Q: The target is the AraC effector-binding domain-containing protein from Bacillales.

Target sequence: MTGTIVRLPEKHFIGMSFSGSFQTLIAGMPGHWGDFLKRQDEIAQVIEPTVRYDISDENRSFQMHTEYVAVEVENFAHIPQKMVGFTIPARTYAKFTHVGPMTQVQNTYTQLFQWLHAQGLQMDESALRLERYDERYIPSMHAADRVENTYEIFIPLLDK

Starting minibinder: SRVAELRARLRRNIEQVAERAEERGPPPGARRVLRVLFEEAESEDATEEKVEEALRSIKDHFPGYLDD

Predicted starting complex, target first:
Amino acid sequence: MTGTIVRLPEKHFIGMSFSGSFQTLIAGMPGHWGDFLKRQDEIAQVIEPTVRYDISDENRSFQMHTEYVAVEVENFAHIPQKMVGFTIPARTYAKFTHVGPMTQVQNTYTQLFQWLHAQGLQMDESALRLERYDERYIPSMHAADRVENTYEIFIPLLDK
Amino acid sequence: SRVAELRARLRRNIEQVAERAEERGPPPGARRVLRVLFEEAESEDATEEKVEEALRSIKDHFPGYLDD
Repeated sequence: MTGTIVRLPEKHFIGMSFSGSFQTLIAGMPGHWGDFLKRQDEIAQVIEPTVRYDISDENRSFQMHTEYVAVEVENFAHIPQKMVGFTIPARTYAKFTHVGPMTQVQNTYTQLFQWLHAQGLQMDESALRLERYDERYIPSMHAADRVENTYEIFIPLLDK
Repeated sequence: SRVAELRARLRRNIEQVAERAEERGPPPGARRVLRVLFEEAESEDATEEKVEEALRSIKDHFPGYLDD
């Protein structure tokens, strides 16, 4: 599987924020996806109504990490109770697409980082990783073992 | 039951890998990958074959993070 290099524009998001230790986030995020799916209709001005993002701090130096489940919005005119608005600046990413059962996501990430190394590229650990989900796979709703499960991974890149 | 025993083992393996990854600086994406395995360990619908596959997978993808 081959990645592509893409430049994404500045994006505004409204969603739910969850902070915790490495282990706490592993265990908690499936439930947070469920909670977000129940409330996402409260968010107005969504740019892509069928698209949701999991947005994660991947900095290895931190003991506590932050992860978001969110949708891209045009503005922050209304932020529902217990949700947050935030902006990710324009930047360059390596884009990979996962296709298959979710138990194969390990293979996708391994291939992704092998590809980055072969290209002489590095992840920017100070920036956020995006995972983009549409109707092809919705966490917490679709079975993880479907062979057609498809979603996109965006790894923020260091400038040289 | 056997599947319950396998799921419990998978949960323990996930916990051990997560602790060691956190201590050493986790490889990029490790939290996302371990979440998948955690969901399998928590699934009441999991089959023995799927849990055994997950047990092999965590061992293969996180070498040196589990006690031999």

A: All structures and binding changes discussed here are computed predictions, not measurements.

Q: Is H61→L, in the binder's third helix, harmful or helpful to the complex?

A: Harmful, by prediction. The histidine hydrogen-bonds to target Q106 and N107. Leucine still rests against Q106 but cannot make those bonds, and binder S57 also loses its bond to Q106. The lost polar contacts probably explain the cost, and the starting design remains the incumbent.

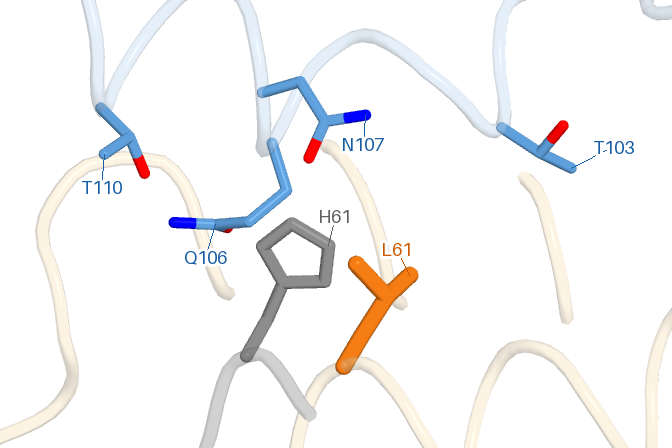
Binder H61→L is shown near target Q106 and N107, with the old side chain gray, the new one orange and target residues blue. In every panel, a dashed line is a polar contact in that particular model; the discussion ignores those that don't recur across predictions.

Q: After P28→Q/S57→A, does the binder bind more or less avidly?

A: More avidly, the model suggests, and this variant becomes the incumbent. In the loop before the second helix, glutamine keeps proline's contacts with target F113 and M123, while adding a hydrogen bond to R129 and a backbone bond to Q106. Alanine, in the third helix, gives up serine's bond to target Q106. Elsewhere, binder R31 gains a salt bridge to target E58, and binder R32 to target D54 and E67. These gains may outweigh the losses, but neither change can be credited alone.

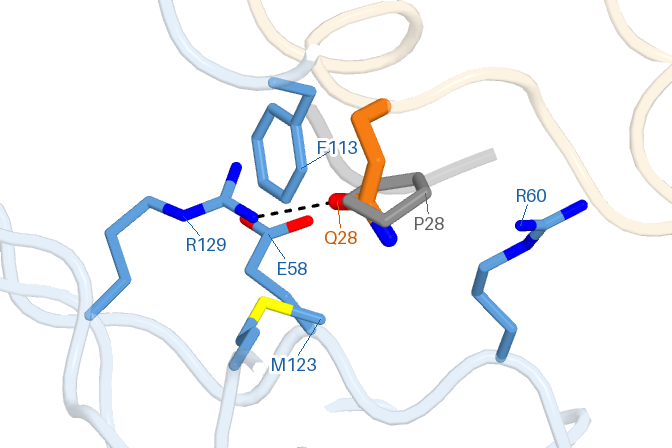
Binder P28→Q is shown with target F113, M123 and R129.

Q: Give a verdict on P26→D/R31→H: tighter, looser, or the same binding?

A: Much looser, as modelled. Binder R31, early in the second helix, forms salt bridges with target E58 and E67 and hydrogen-bonds to the D57 backbone. Histidine, shorter and mostly uncharged, merely lies against target F22 and I26. In the loop, aspartate loses proline's contact with target F22. Both changes could contribute, and neither is kept.

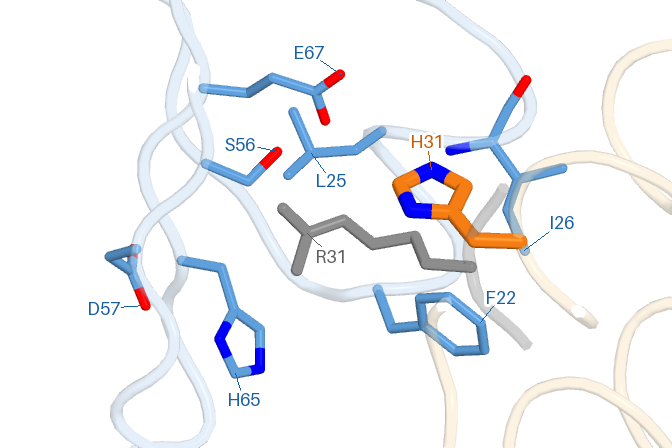
Binder R31→H is shown among target F22, I26, D57 and E67.

Q: Does L37→F help or harm the complex?

A: It is predicted to help, and it is carried forward. This second-helix position trades leucine's contact with target T103 for phenylalanine's with Q106. Binder R31 picks up target I26, while binder Q28 exchanges its bonds to target Q106 and R129 for one to E125. The larger ring may fill the interface better, though the contacts offer no clear cause.

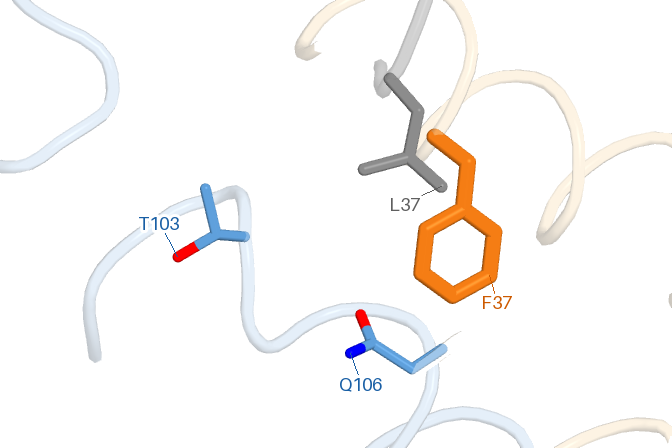
Binder L37→F is shown beside target T103 and Q106.

Q: With E40→Y, is binding more or less avid?

A: Less avid in the prediction, so the incumbent stands. The glutamate, late in the second helix, only grazes target T103, whereas tyrosine settles against it. The contacts do not explain the decline, but they show that added contact need not improve a design.

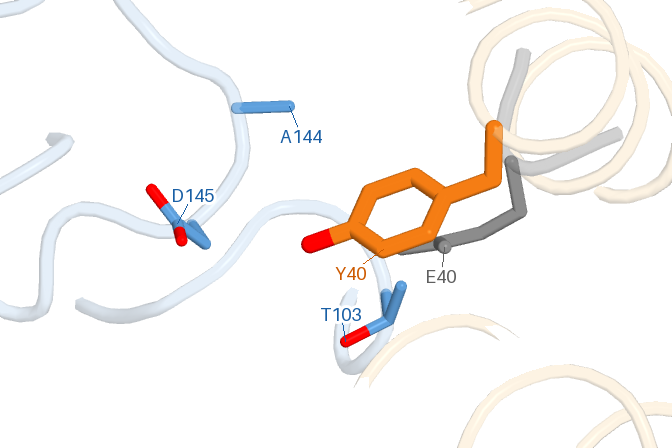
Binder E40→Y is shown near target T103, A144 and D145.

Q: Is R31→S/E39→Y/A57→L tighter, looser, or the same?

A: Far looser, by computation, and the binder shifts on the target. Serine retains contact with target F22 and hydrogen-bonds to E58, but arginine's salt bridges and its contacts with L25 and H65 disappear. Tyrosine loses glutamate's contact with target P30, while leucine reaches T103. Losing the arginine is a plausible main cause, although it is not isolated here.

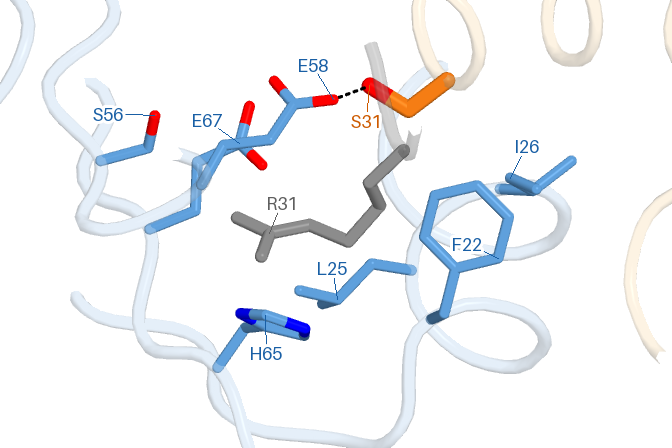
Binder R31→S is shown with target F22, E58, H65 and E67.

Q: Is V33→A/R35→I/E40→I harmful or helpful?

A: Helpful, the predictions say, and these second-helix changes all enter the incumbent. Binder R35 forms salt bridges with target D54 and E67, but also sits near the positively charged R129. Isoleucine sheds both attraction and repulsion, keeps contact with target M29 and P30, and adds I26, so it may suit that nonpolar patch better. Binder A33 still meets target Q106 but lacks valine's contact with Y109, and binder I40 reaches target A144. Backbone hydrogen bonds also form between binder Q28 and A30 and target Q106. The credit belongs to the set.

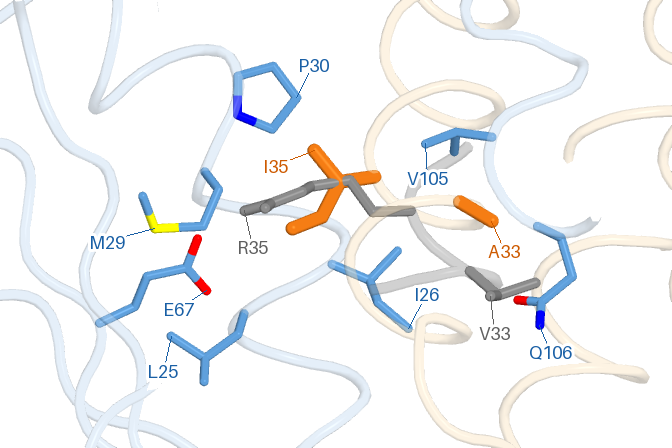
Binder R35→I/V33→A is shown with target I26, M29, P30 and Q106.

Q: After K50→E, does the binder hold on more or less avidly?

A: Apparently neither; predicted binding is about unchanged, and lysine stays. Both side chains lie against target D145 from the third helix. Glutamate brings like charges together with little evident cost, which suggests that charge matters little here.

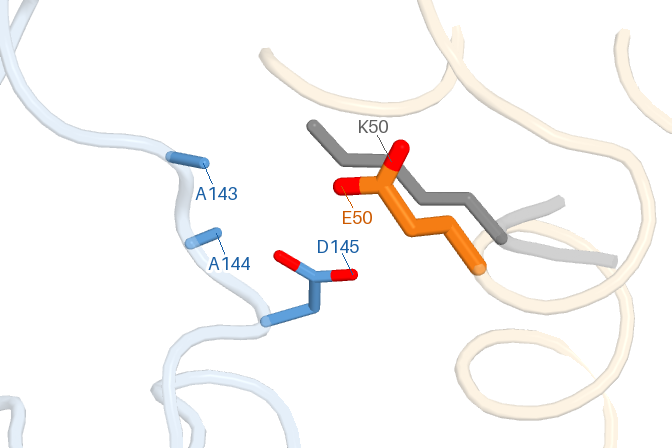
Binder K50→E is shown beside target A144 and D145.

Q: What is the verdict on P27→N/G29→N/R31→M?

A: Much looser binding is expected. Methionine preserves arginine's packing against target F22 and L25, but supplies neither the salt bridges to E58 and E67 nor the bond to D57. A long nonpolar chain therefore seems insufficient. The loop changes may also hurt: binder N29 gains target Y109, but binder A21 and P26 lose target F22.

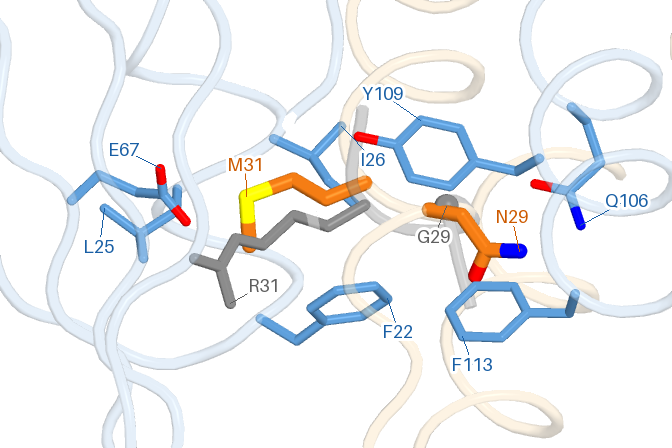
Binder R31→M/G29→N is shown with target F22, L25, E67 and Y109.

Q: Does A33→G/A54→S/F62→D harm or help?

A: It harms the modelled complex. Binder A33 and F62, the latter just past the third helix, both rest on target Q106, and neither replacement keeps that contact. Glycine may also destabilize the second helix. Binder position 54 only brushes target T103 either way, so the other changes are likelier causes.

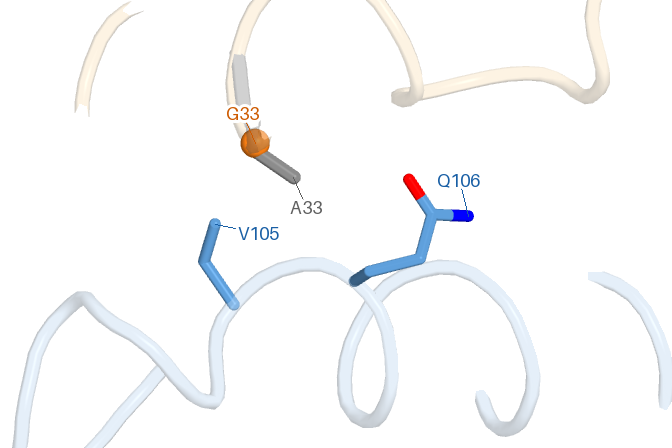
Binder A33→G is shown next to target V105 and Q106.

Q: Does R31→V/R32→E/F62→V bind more or less avidly?

A: Far less avidly, by prediction. No reliable bound arrangement emerges, so the new contacts are unknown. In the incumbent, binder R32 pairs with target D54, E67 and E131, and binder R31 with target E58 and E67. Removing one positive charge and reversing the other probably makes a poor match for this acidic site. The phenylalanine that meets target Q106 is gone too.

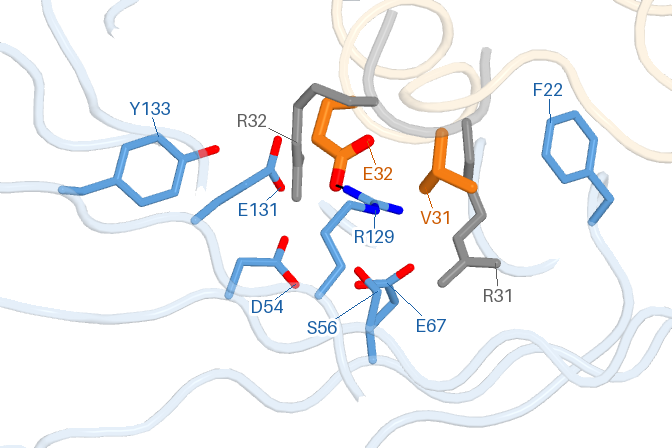
Binder R32→E/R31→V is shown with target D54, E67 and E131.

Q: And A30→H/R32→W: tighter, looser, or the same?

A: Much looser in the model, with the binder repositioned. Tryptophan lies against target M102, V105, Y133, Y137 and P139 and keeps a hydrogen bond to Y133, but forfeits arginine's salt bridges. Histidine loses alanine's backbone bond to target Q106, and binder A21, E22 and P26 leave target F22. Broad aromatic packing apparently cannot make up for these losses.

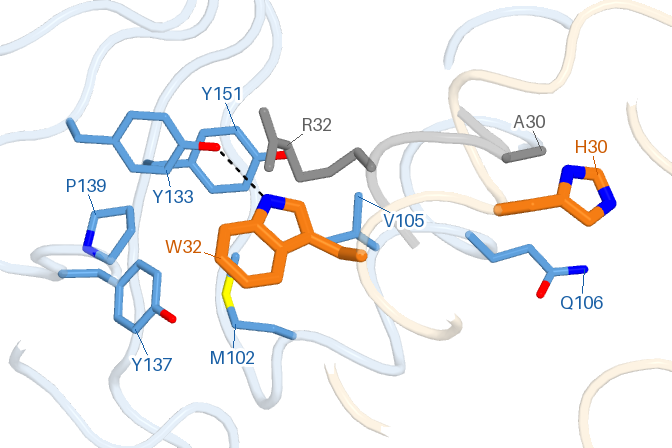
Binder R32→W/A30→H is shown among target M102, Q106, Y133 and Y137.

Q: Is E22→Y/Q28→F/R31→W helpful or harmful?

A: Very harmful, as computed. In the first helix, tyrosine contacts target Q63 in place of F22. Phenylalanine spreads over a patch including target Y109, F113 and M123. Tryptophan retains target F22 and L25 and hydrogen-bonds to E67, but forms no salt bridges, and binder R32 loses its own to target E67. Again, bulk seems a poor substitute for charge pairing.

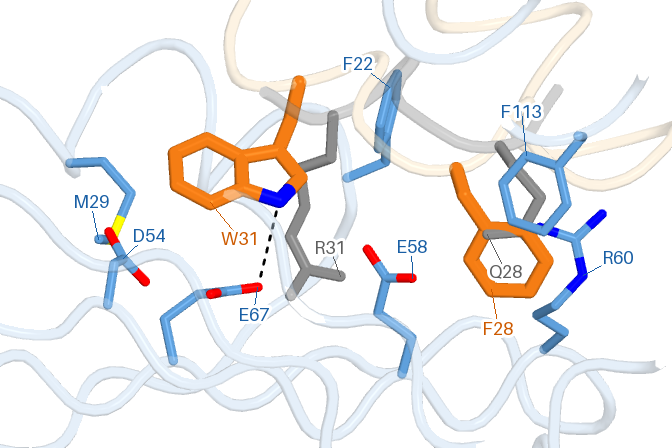
Binder R31→W/Q28→F is shown with target F22, E58, E67 and F113.

Q: After R31→A/A33→Q/E39→P, is binding more or less avid?

A: Much less avid, the model indicates. Of arginine's target partners, alanine keeps only F22. Glutamine adds hydrogen bonds to the target backbone at T103, V105 and Q106, without rescuing the variant. Proline stays against target P30 but loses glutamate's bond to the S140 backbone, and it may distort the binder's second helix.

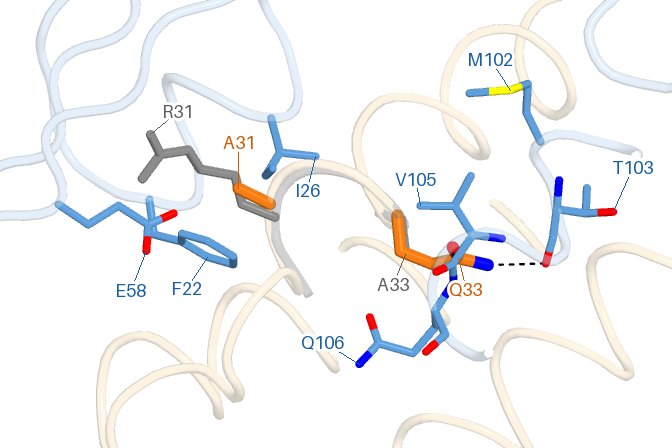
Binder R31→A/A33→Q is shown with target F22, T103, V105 and Q106.

Q: Give a verdict on E19→S/G29→W/K50→I.

A: Looser, by prediction. Where the loop glycine hardly meets the target, tryptophan reaches Y109, F113, M123 and I155. Isoleucine adds target T103 and A144, and serine drops a marginal contact with target Q23. Meanwhile, binder A18 and E22 lose target F22, and binder Q28 loses its backbone bond to target Q106. Accommodating the large ring may disturb these contacts, though its effect is not isolated.

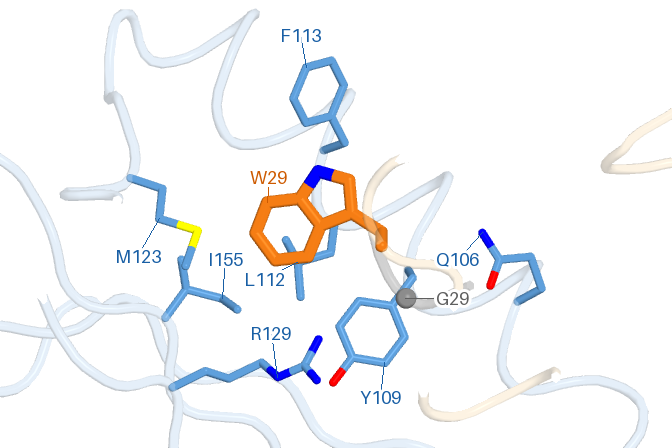
Binder G29→W is shown among target Y109, F113, M123 and I155.

Q: Is H61→N harmful or helpful?

A: Neither; it is predicted to be roughly neutral, and histidine stays. Asparagine keeps the contact with target Q106 and replaces a hydrogen bond to Q104 with bonds to N107. Given leucine's poorer showing in the starting design, this position seems to prefer a side chain that can hydrogen-bond.

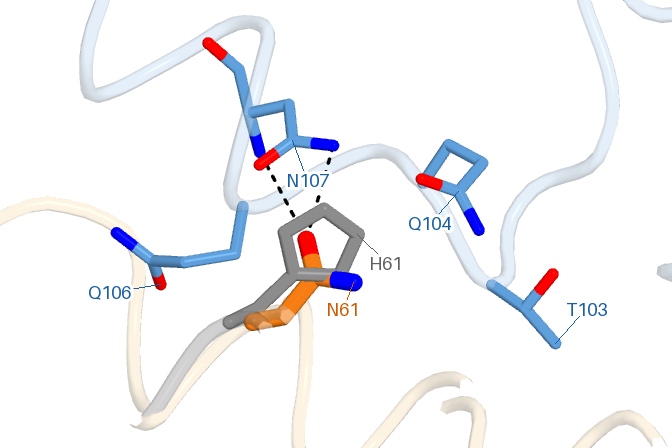
Binder H61→N is shown beside target Q104, Q106 and N107.

Q: Does Q28→K make binding more or less avid?

A: Apparently neither; computed binding is about the same, so glutamine remains. Lysine keeps the contact with target F113 and the backbone bond to Q106, and its additions include a salt bridge to E125. However, binder R31 loses its salt bridge to target E58, so gains and losses may cancel.

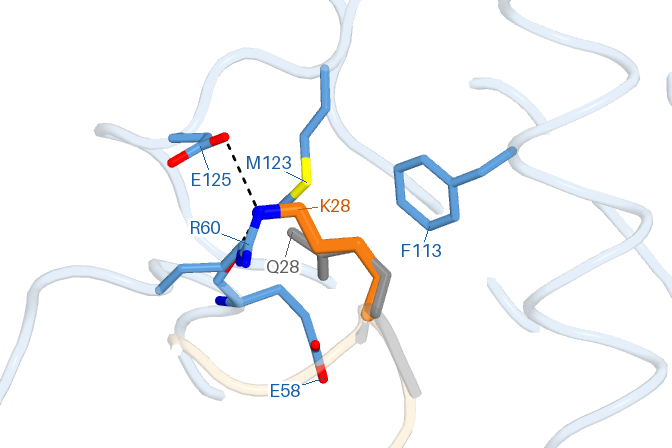
Binder Q28→K is shown with target E58, F113 and E125.

Q: Which design is best overall?

A: The incumbent carrying P28→Q/V33→A/R35→I/L37→F/E40→I/S57→A. It is predicted to be far better than the start, with a confidently modelled interface.

Final sequence: SRVAELRARLRRNIEQVAERAEERGPPQGARRALIVFFEIAESEDATEEKVEEALRAIKDHFPGYLDD

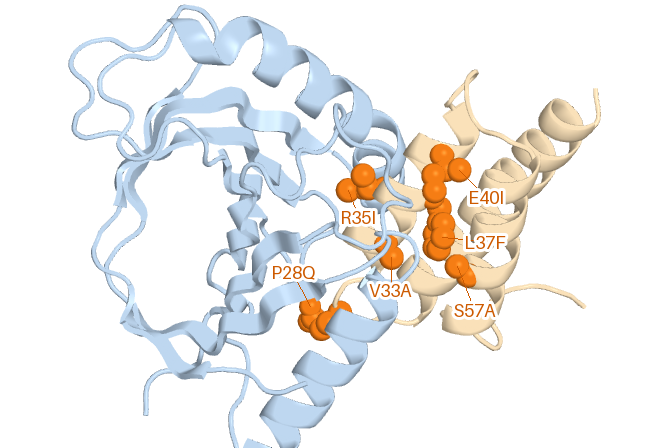
The whole final complex is shown with the target pale blue, the binder pale orange and side chains that differ from the start as orange spheres.

Q: What does this target want from a binder?

A: Above all, the predictions favor arginines at binder positions 31 and 32, whose length and charge suit target D54, E58, E67 and E131. Every variant replacing either fares far worse, although each includes other changes.

Around that core, they favor keeping the binder's first helix and P26 against target F22, with nonpolar binder L34, I35 and F38 covering the patch from target F22 to P30. Phenylalanine is preferred to leucine at binder position 37. Near target Q106, they favor preserving the backbone bonds of binder Q28 and A30, the packing of A33 and F62, and a hydrogen-bonding side chain at 61. Binder position 28 accepts glutamine or lysine, and 50 tolerates either charge.

They argue against tyrosine at binder position 40, and against bulky replacements that gain contact at the expense of the central salt bridges or the packing around target F22.